# Editing a nanobody against a Lachnospiraceae protein

The target is a large polyvalent protein associated domain-containing protein from Lachnospiraceae, possibly a single domain of it. The binder is a 125-residue nanobody.

Target sequence: MNYITFNEIIEVNGLLEEKGLNFKVHLRDACGKQSCWIEPLGNCACEGRYEEMYQVVEEYFRSKRQKIEFDETKLNFFAV

Starting binder: QVQLQESGGGLVQAGGSLRLSCAASGRTDSILMTGWYRQAPGKEREFVATILVNGITLYADSVKGRFTISRDNAKNTVYLQMNSLKPEDTAVYYCAAALGGPPPYYRTDEGYDYWGQGTQVTVSS

Here is the predicted structure of the unmutated complex.
Amino acid sequence: MNYITFNEIIEVNGLLEEKGLNFKVHLRDACGKQSCWIEPLGNCACEGRYEEMYQVVEEYFRSKRQKIEFDETKLNFFAV
Amino acid sequence: QVQLQESGGGLVQAGGSLRLSCAASGRTDSILMTGWYRQAPGKEREFVATILVNGITLYADSVKGRFTISRDNAKNTVYLQMNSLKPEDTAVYYCAAALGGPPPYYRTDEGYDYWGQGTQVTVSS
């Protein structure tokens, strides 16, 4: 239950693209521990849309009944 | 390719202030984070502060409340405002930039791809 699937990554990235949010979520799975990081794409001047991006990501995983936690950079997050 | 040029170093009395500048050129819109490190004679280079592409700023405990990192995107320049300077702040200050990759490397010099030449800050007692 405390894991994120590749299909979920595809789905959340689809939502980000649909809303015109220039971010890509990546999944890392190392030694059985998963983490995700958020890449700002292309024109890194997307300053005003970070909060909107966070809302999309958080709401997506909430709809899957999956809690996530961001680290101090707010560019990495984890299943909890 | 990113090139970094520091400026603003110098000699200042304890309790004084300096503002360092780090001007970036090249592929500056690919920069994920820009940070400051410092190295005193006979010591290892240590993290001072960084500013991330999302605007989050992070500081070493030794400078919190005294130093402020900021960015002017129009000038491709990152600033380090240093207030309440102490003799212990005396060091060569280096600007560094990272392109891409997960951000947890910001506290080590291994997370930064490009480095400036450094600027000397000397704080007299």
């Amino acid at each position: 239950m405390n894991y994120i699937t590749f299909n979920e990554i595809i789905e959340v990235n689809g939502l980000l693209e649909e809303k015109g949010l220039n971010f890509k979520v990546h999944l890392r799975d190392a030694c059985g521990k998963q983490s995700c990081w958020i890449e700002p794409l292309g024109n890194c001047a997307c300053e005003g849309r970070y909060e909107e991006m966070y809302q999309v990501v958080e709401e997506y995983f909430r709809s899957k009944r999956q809690k996530i936690e961001f680290d101090e950079t707010k560019l990495n997050f984890f299943a909890v | 390719q990113v090139q970094l040029q520091e400026s603003g170093g110098g000699l200042v009395q304890a309790g004084g202030s300096l503002r360092l500048s780090c001007a970036a050129s090249g592929r500056t819109d690919s920069i994920l984070m820009t940070g400051w490190y410092r190295q005193a004679p006979g010591k290892e280079r240590e993290f001072v502060a960084t500013i991330l592409v999302n605007g989050i700023t992070l500081y070493a405990d030794s400078v919190k409340g005294r130093f402020t990192i900021s960015r002017d995107n129009a000038k491709n320049t990152v600033y380090l405002q240093m207030n309440s300077l102490k003799p212990e702040d005396t060091a060569v200050y280096y600007c560094a930039a990272a392109l891409g990759g997960p951000p947890p490397y910001y506290r080590t010099d291994e997370g930064y791809d490009y480095w400036g030449q450094g600027t000397q800050v000397t704080v007299s007692s």

Numbering runs sequentially along each chain. The site on the target spans strand residues R28, W37, E39, P40 and N76, helix residues Y50 and Y54, and loop residues N43 and E72 through L75.

At the start, the binder's CDR2 places L52, N54 and I56 against the target's T73 to L75 stretch, with N54 also reaching the helix. In CDR3, P102 lies on target R28 and W37, P103 on target L75, and Y106 on target E72. Framework residue N73 hydrogen-bonds to target E47.

All structures and binding outcomes here are computed, not measured. Each mutant is made from the best design so far, called the parent, and compared with it.

## 1. P102G

The P102G form of the binder is predicted to grip the target more tightly. Proline at this CDR3 position rests on target R28 and W37, whereas glycine only grazes W37. The gains come nearby: binder P104 settles on target T73 and L75, and binder Y105 hydrogen-bonds to target R28. Binder N54 and P103 leave target L75, and the framework bond to target E47 goes. Glycine may free the loop to seat its neighbours better. This mutant becomes the parent.

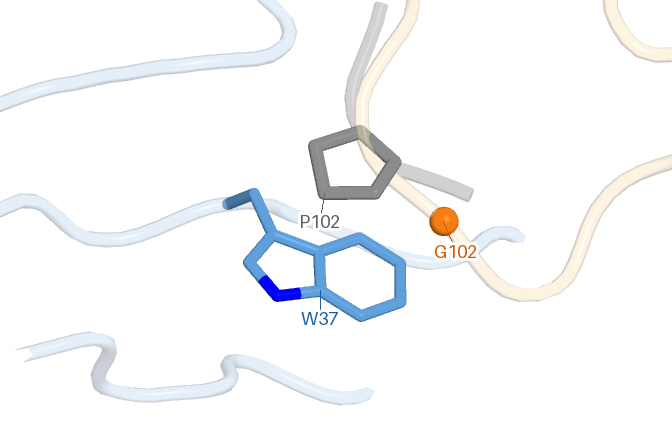
P102G beside target W37, with the old binder laid onto the new pose, the old side chain in gray, the new residue in orange and the target's residues in blue. Here and below, any dashes link polar atoms that lie close in one sampled model; the description keeps to bonds found in a majority of the models.

## 2. L52E

With L52E, predicted affinity falls far below the parent's. The CDR2 leucine lies against target T73, and with glutamate the binder cannot be placed reliably. One plausible cause is the cost of partly burying a charge where a nonpolar side chain sat. The parent stays.

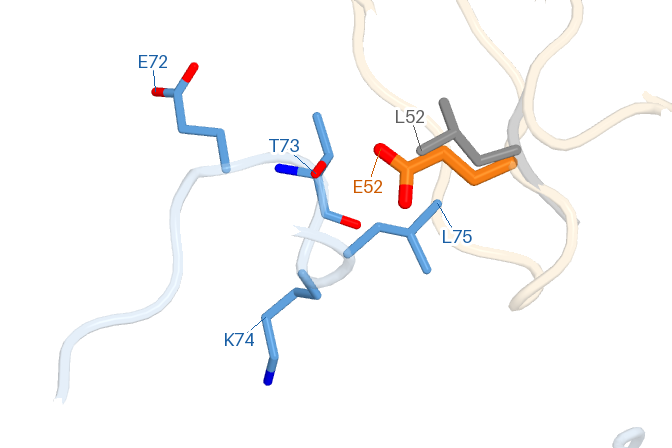
L52E with target E72, T73, K74 and L75.

## 3. N54F

N54F greatly weakens modelled binding. In CDR2, asparagine touches target Y50 and hydrogen-bonds to both target Y54 and the backbone of target T73. Phenylalanine is bulkier and its ring can make neither bond, which probably explains the loss, although the mutant's pose is too uncertain to inspect. Binder N54 is kept.

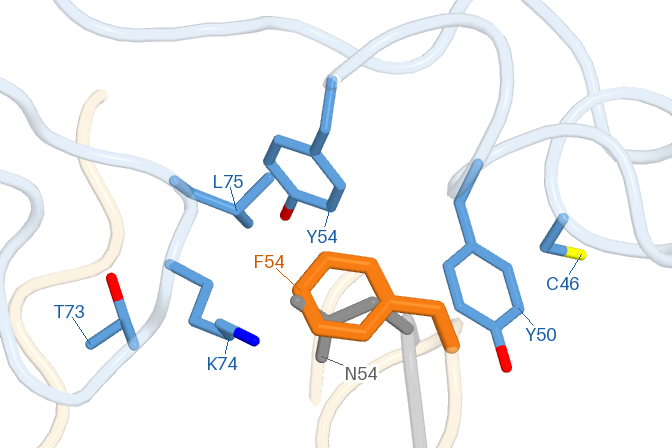
N54F among target residues including Y50, Y54, T73 and L75.

## 4. P103Q

The P103Q mutant is expected to associate with the target less readily than the parent. Glutamine keeps this CDR3 position's contact with target W37 and adds hydrogen bonds to target S35 and N76, but binder P104 comes off target T73. The loop shape set by proline may be worth more than the added bonds. The edit is dropped.

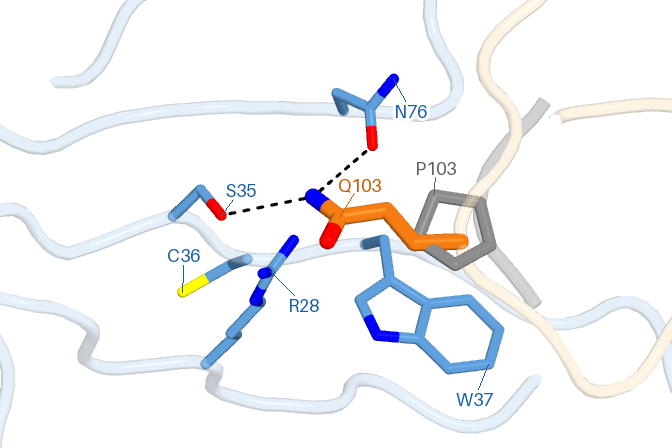
P103Q with target R28, S35, C36, W37 and N76.

## 5. D29S

The D29S form is predicted to hold the target about as tightly as the parent. Aspartate and serine both merely brush target G42 and N43, so the charge at this CDR1 position seems to matter little. The edit is not carried forward.

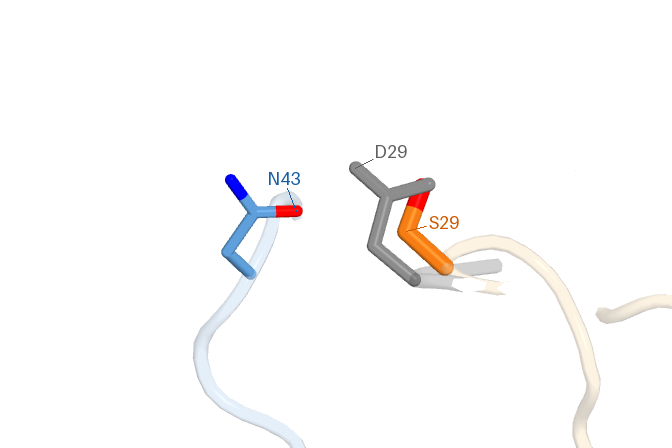
D29S near target N43.

## 6. G102I

Computed affinity diminishes with G102I. Glycine skims target W37, while isoleucine finds no lasting partner. Its CDR3 neighbours suffer: P103 leaves target W37, P104 leaves target L75, and Y105 loses its bond to target R28. New contacts from binder L32 to target P40 and binder N54 to target L75 do not compensate. Isoleucine branches close to the backbone and may restrict the loop, so glycine stays.

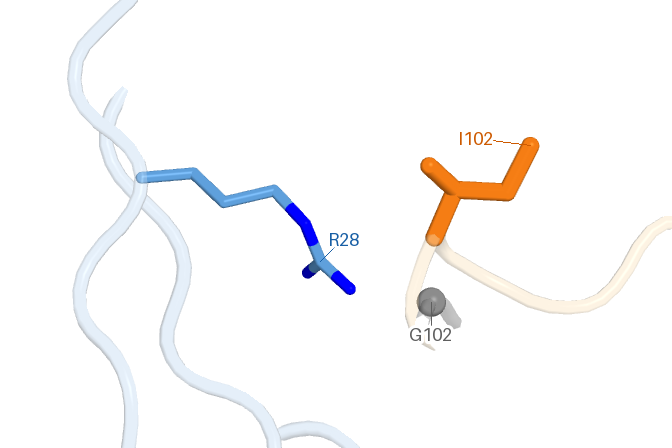
G102I with target R28, the old binder laid onto the new pose.

## 7. I56S

I56S weakens predicted binding. This CDR2 isoleucine covers target T73 and K74. Serine still touches T73 and hydrogen-bonds to its backbone, but no longer reaches K74. Although binder L52 and N54 pick up target L75, the lost nonpolar cover appears to count for more. The parent is unchanged.

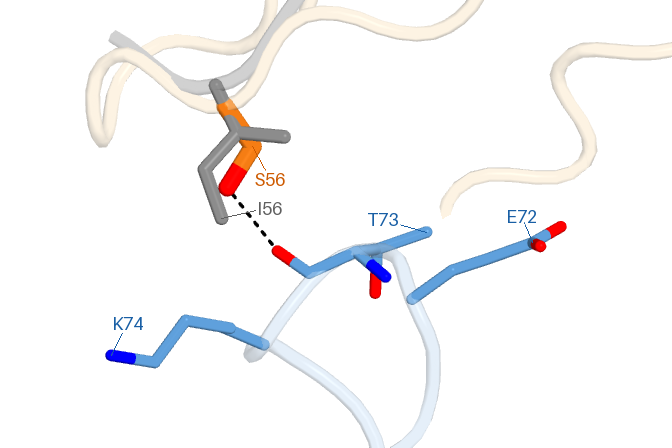
I56S with target E72, T73 and K74.

## 8. G100L

The G100L mutant is predicted to associate more readily than the parent. Glycine at this CDR3 position has no stable contact, whereas leucine reaches target P40, with no other contacts changing. A proline ring offers a nonpolar face, and covering it with leucine is the likely source of the gain. G100L joins P102G in the parent.

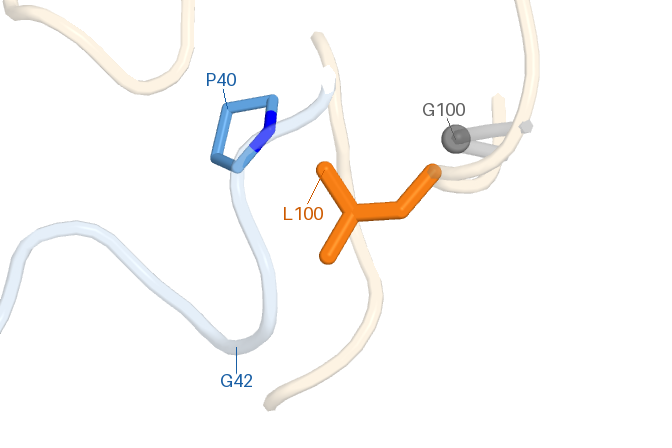
G100L with target P40 and G42.

## 9. V53I

In the model, the V53I form grips about as tightly as the parent. The CDR2 valine makes glancing contact with target P40, Y50 and L75, and isoleucine does the same with target P40, C46 and Y50. The extra carbon produces no firm packing, and valine stays.

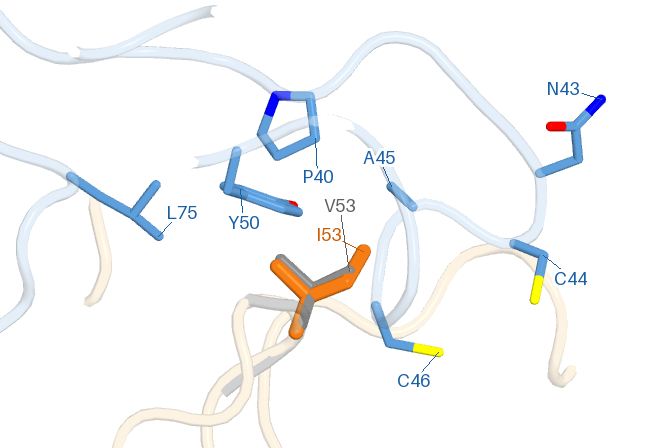
V53I among target residues including P40, C46, Y50 and L75.

## 10. G102E

Predicted affinity drops sharply with G102E. The parent's glycine sits at the edge of target W37, and the mutant has no dependable bound arrangement. A negative charge may be unwelcome near target E39, but there are no contacts to confirm this. The edit is discarded.

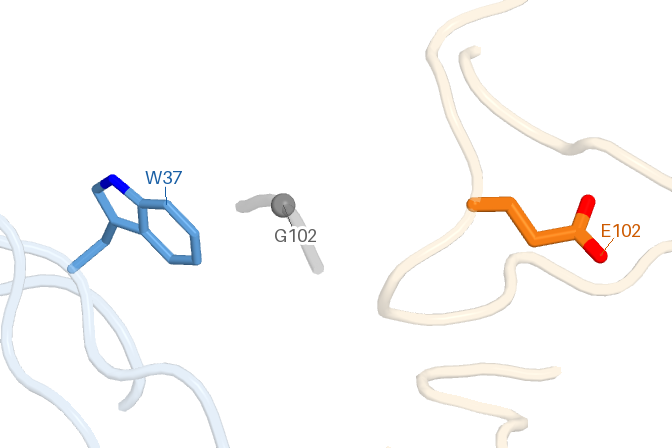
G102E with target W37, the mutant laid onto the parent's pose.

## 11. Y106P

Y106P improves modelled binding. The CDR3 tyrosine lies on target E72 and T73 and hydrogen-bonds to E72, while proline keeps only the T73 contact. In exchange, binder P104 meets target N76 through packing and a backbone hydrogen bond, and binder N54 regains target L75. Proline may hold the loop in a shape that fits the target's strand. Y106P is carried forward with P102G and G100L.

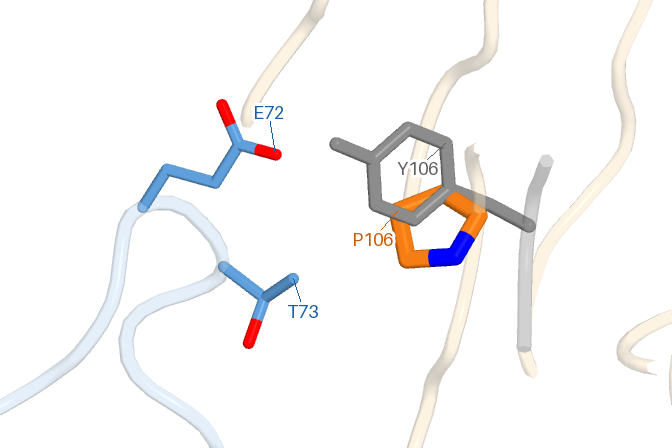
Y106P with target E72 and T73.

## 12. L100P

The L100P mutant is expected to associate less readily than the parent. Leucine's contact with target P40 disappears, and proline makes no steady replacement. Binder V53 gains target A45, while binder N54 loses target L75. As with glycine here, the residue probably lacks the reach to cover target P40. Leucine stays.

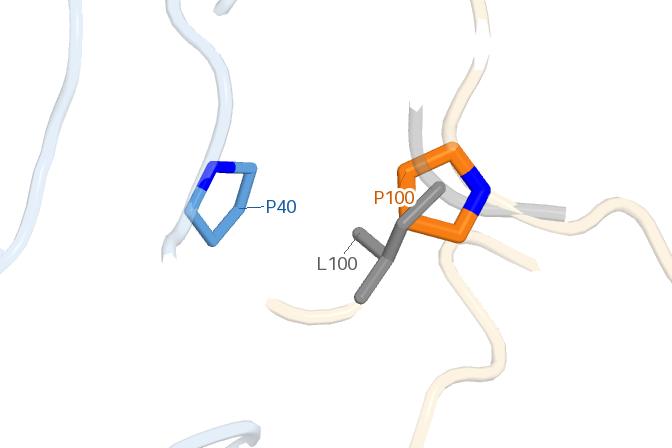
L100P beside target P40.

## 13. L52N

The L52N form is predicted to grip far less tightly. Asparagine trades leucine's packing on target T73 for a hydrogen bond to that residue's backbone and a contact with target L75. These contacts do not explain so large a loss. Taken with L52E, the result suggests that this position needs a nonpolar side chain, since even an uncharged polar one fares badly. The parent stands.

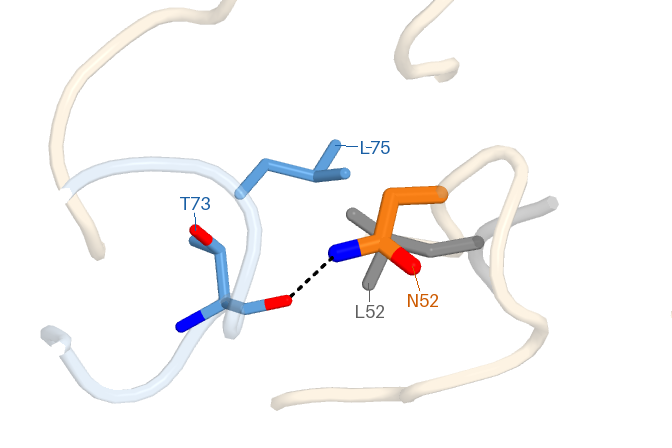
L52N with target T73 and L75.

## 14. Y105W

With Y105W, computed affinity is roughly retained. The CDR3 tyrosine's hydrogen bond to target R28 is gone, but tryptophan's larger ring leans on target N76. One interaction seems to offset the other. With no clear gain, the parent keeps tyrosine.

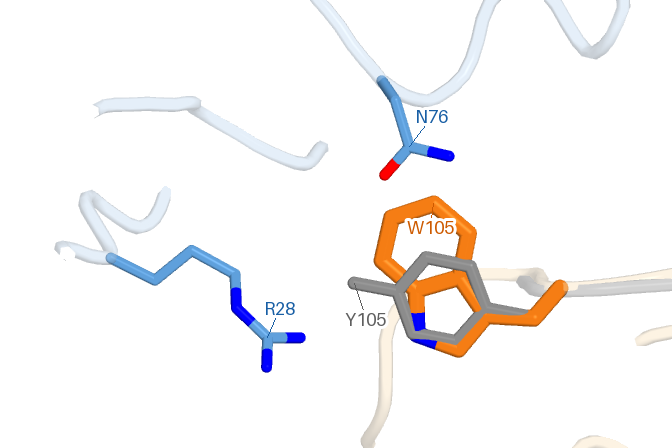
Y105W with target R28 and N76.

## 15. G101D

G101D severely weakens predicted binding. This CDR3 glycine lightly touches target W37 and E39, and with aspartate no trustworthy pose emerges. Repulsion from target E39, crowding and the loss of glycine's backbone freedom are all possible causes, which this mutant cannot separate. Glycine is kept.

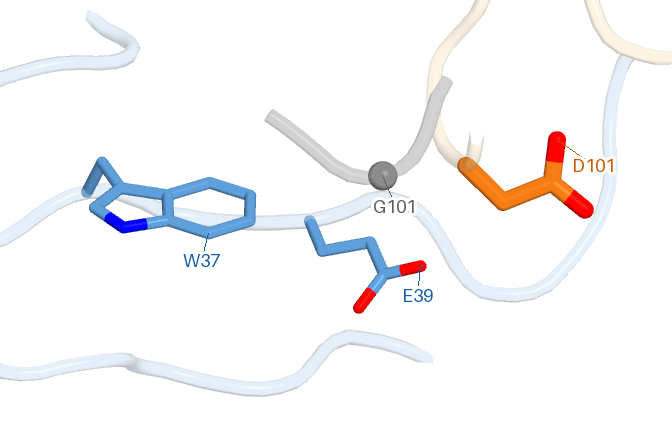
G101D with target W37 and E39, the mutant laid onto the parent's pose.

## 16. P103Y

The P103Y mutant is predicted to associate much less readily than the parent. Proline contacts target W37, while tyrosine spreads across target R28, W37 and N76, and binder D29 gains target N43. However, binder P104 loses target T73 and L75, along with its backbone bond to target N76. As with glutamine, a richer local contact seems to come at the price of unseating the next residue. Proline stays.

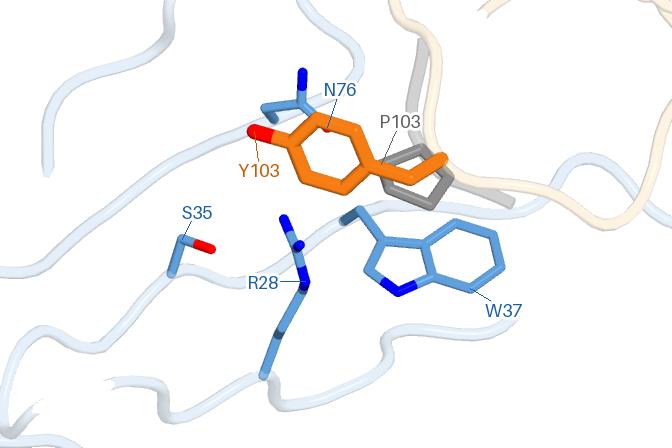
P103Y with target R28, S35, W37 and N76.

## 17. R107G

The R107G form has a far looser predicted grip. In the parent, this CDR3 arginine lies against target E72 and forms a salt bridge with it. Glycine keeps no hold on the target. Losing the charge pair is the simplest explanation, though added loop flexibility may contribute. The edit is dropped.

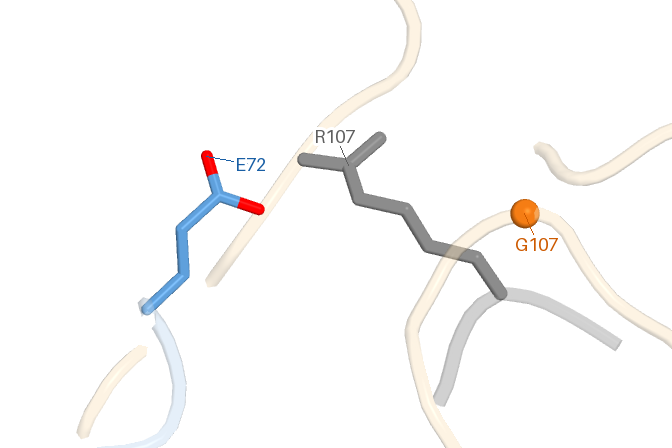
R107G beside target E72.

## 18. G102R

Modelled affinity stays near the parent's with G102R. Like glycine, arginine only brushes target W37. Size alone therefore seems unlikely to explain the results for isoleucine and glutamate, although those edits were made in earlier parents. Backbone restriction and negative charge fit the series better. The parent keeps glycine.

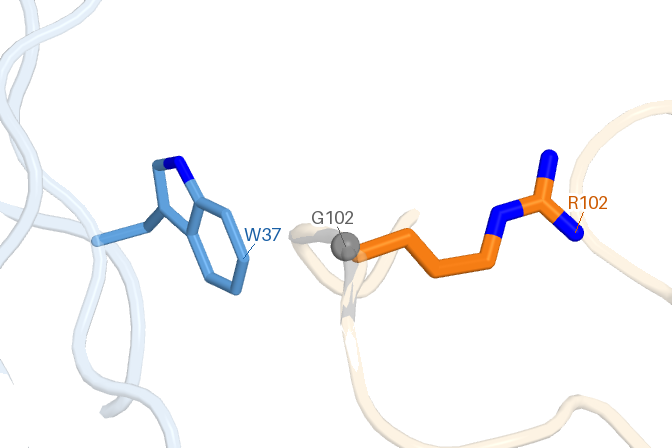
G102R beside target W37.

## 19. Y105F

Y105F greatly weakens computed binding. Removing the hydroxyl removes the hydrogen bond to target R28, and the remaining ring makes no persistent contact. Tryptophan also lacks that bond but reaches target N76, so this position apparently needs one interaction or the other. Tyrosine stays.

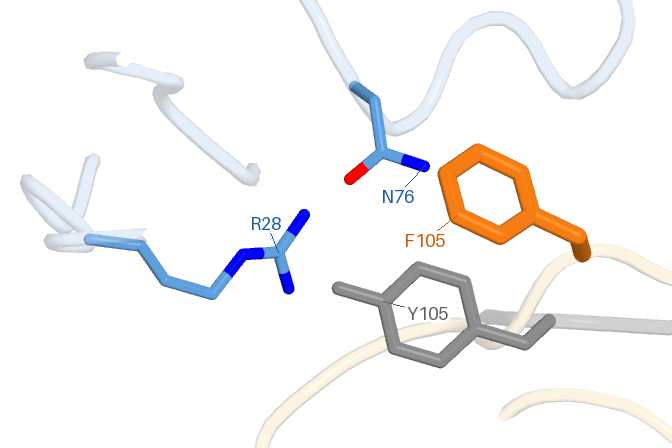
Y105F with target R28 and N76.

## The final design

The best design is mutant 11, which carries G100L, P102G and Y106P. It is predicted to bind far better than the start, and its interface is modelled with confidence.

Final binder: QVQLQESGGGLVQAGGSLRLSCAASGRTDSILMTGWYRQAPGKEREFVATILVNGITLYADSVKGRFTISRDNAKNTVYLQMNSLKPEDTAVYYCAAALLGGPPYPRTDEGYDYWGQGTQVTVSS

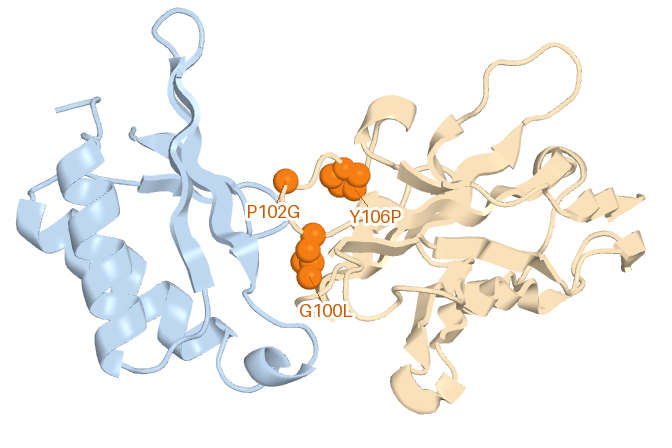
The whole final complex, with the target in pale blue, the binder in pale orange and the side chains that differ from the start as orange spheres.

## What this target wants from a binder

In CDR2, the predictions favor nonpolar side chains around a small hydrogen-bonding one. Binder L52 and I56 cover target T73 and K74, while binder N54 bonds to target Y54 and the T73 backbone. Binder L58 also rests on target E72 in the final design, though no edit tests it.

In CDR3, they favor a nonpolar side chain at binder position 100 long enough to reach target P40, and arginine at 107 to pair with target E72. Position 105 can use either tyrosine to bond with target R28 or tryptophan to cover target N76. Loop shape appears to matter as well. The favored binder loop has glycines at 101 and 102, with arginine tolerated at 102, followed by prolines at 103, 104 and 106. These prolines lie along target W37, T73, L75 and N76.

The predictions argue against polar replacements at binder positions 52 and 56, a bulky ring at 54, acidic residues at 101 or 102, and proline or isoleucine at 102. They also disfavor phenylalanine at 105 and removal of the arginine at 107. Extra contacts at an edited residue are not enough by themselves: both replacements for binder P103 add contacts yet disturb binder P104 and lower predicted affinity, while P102G and Y106P give up contacts, bring P104 against more of the target and raise it.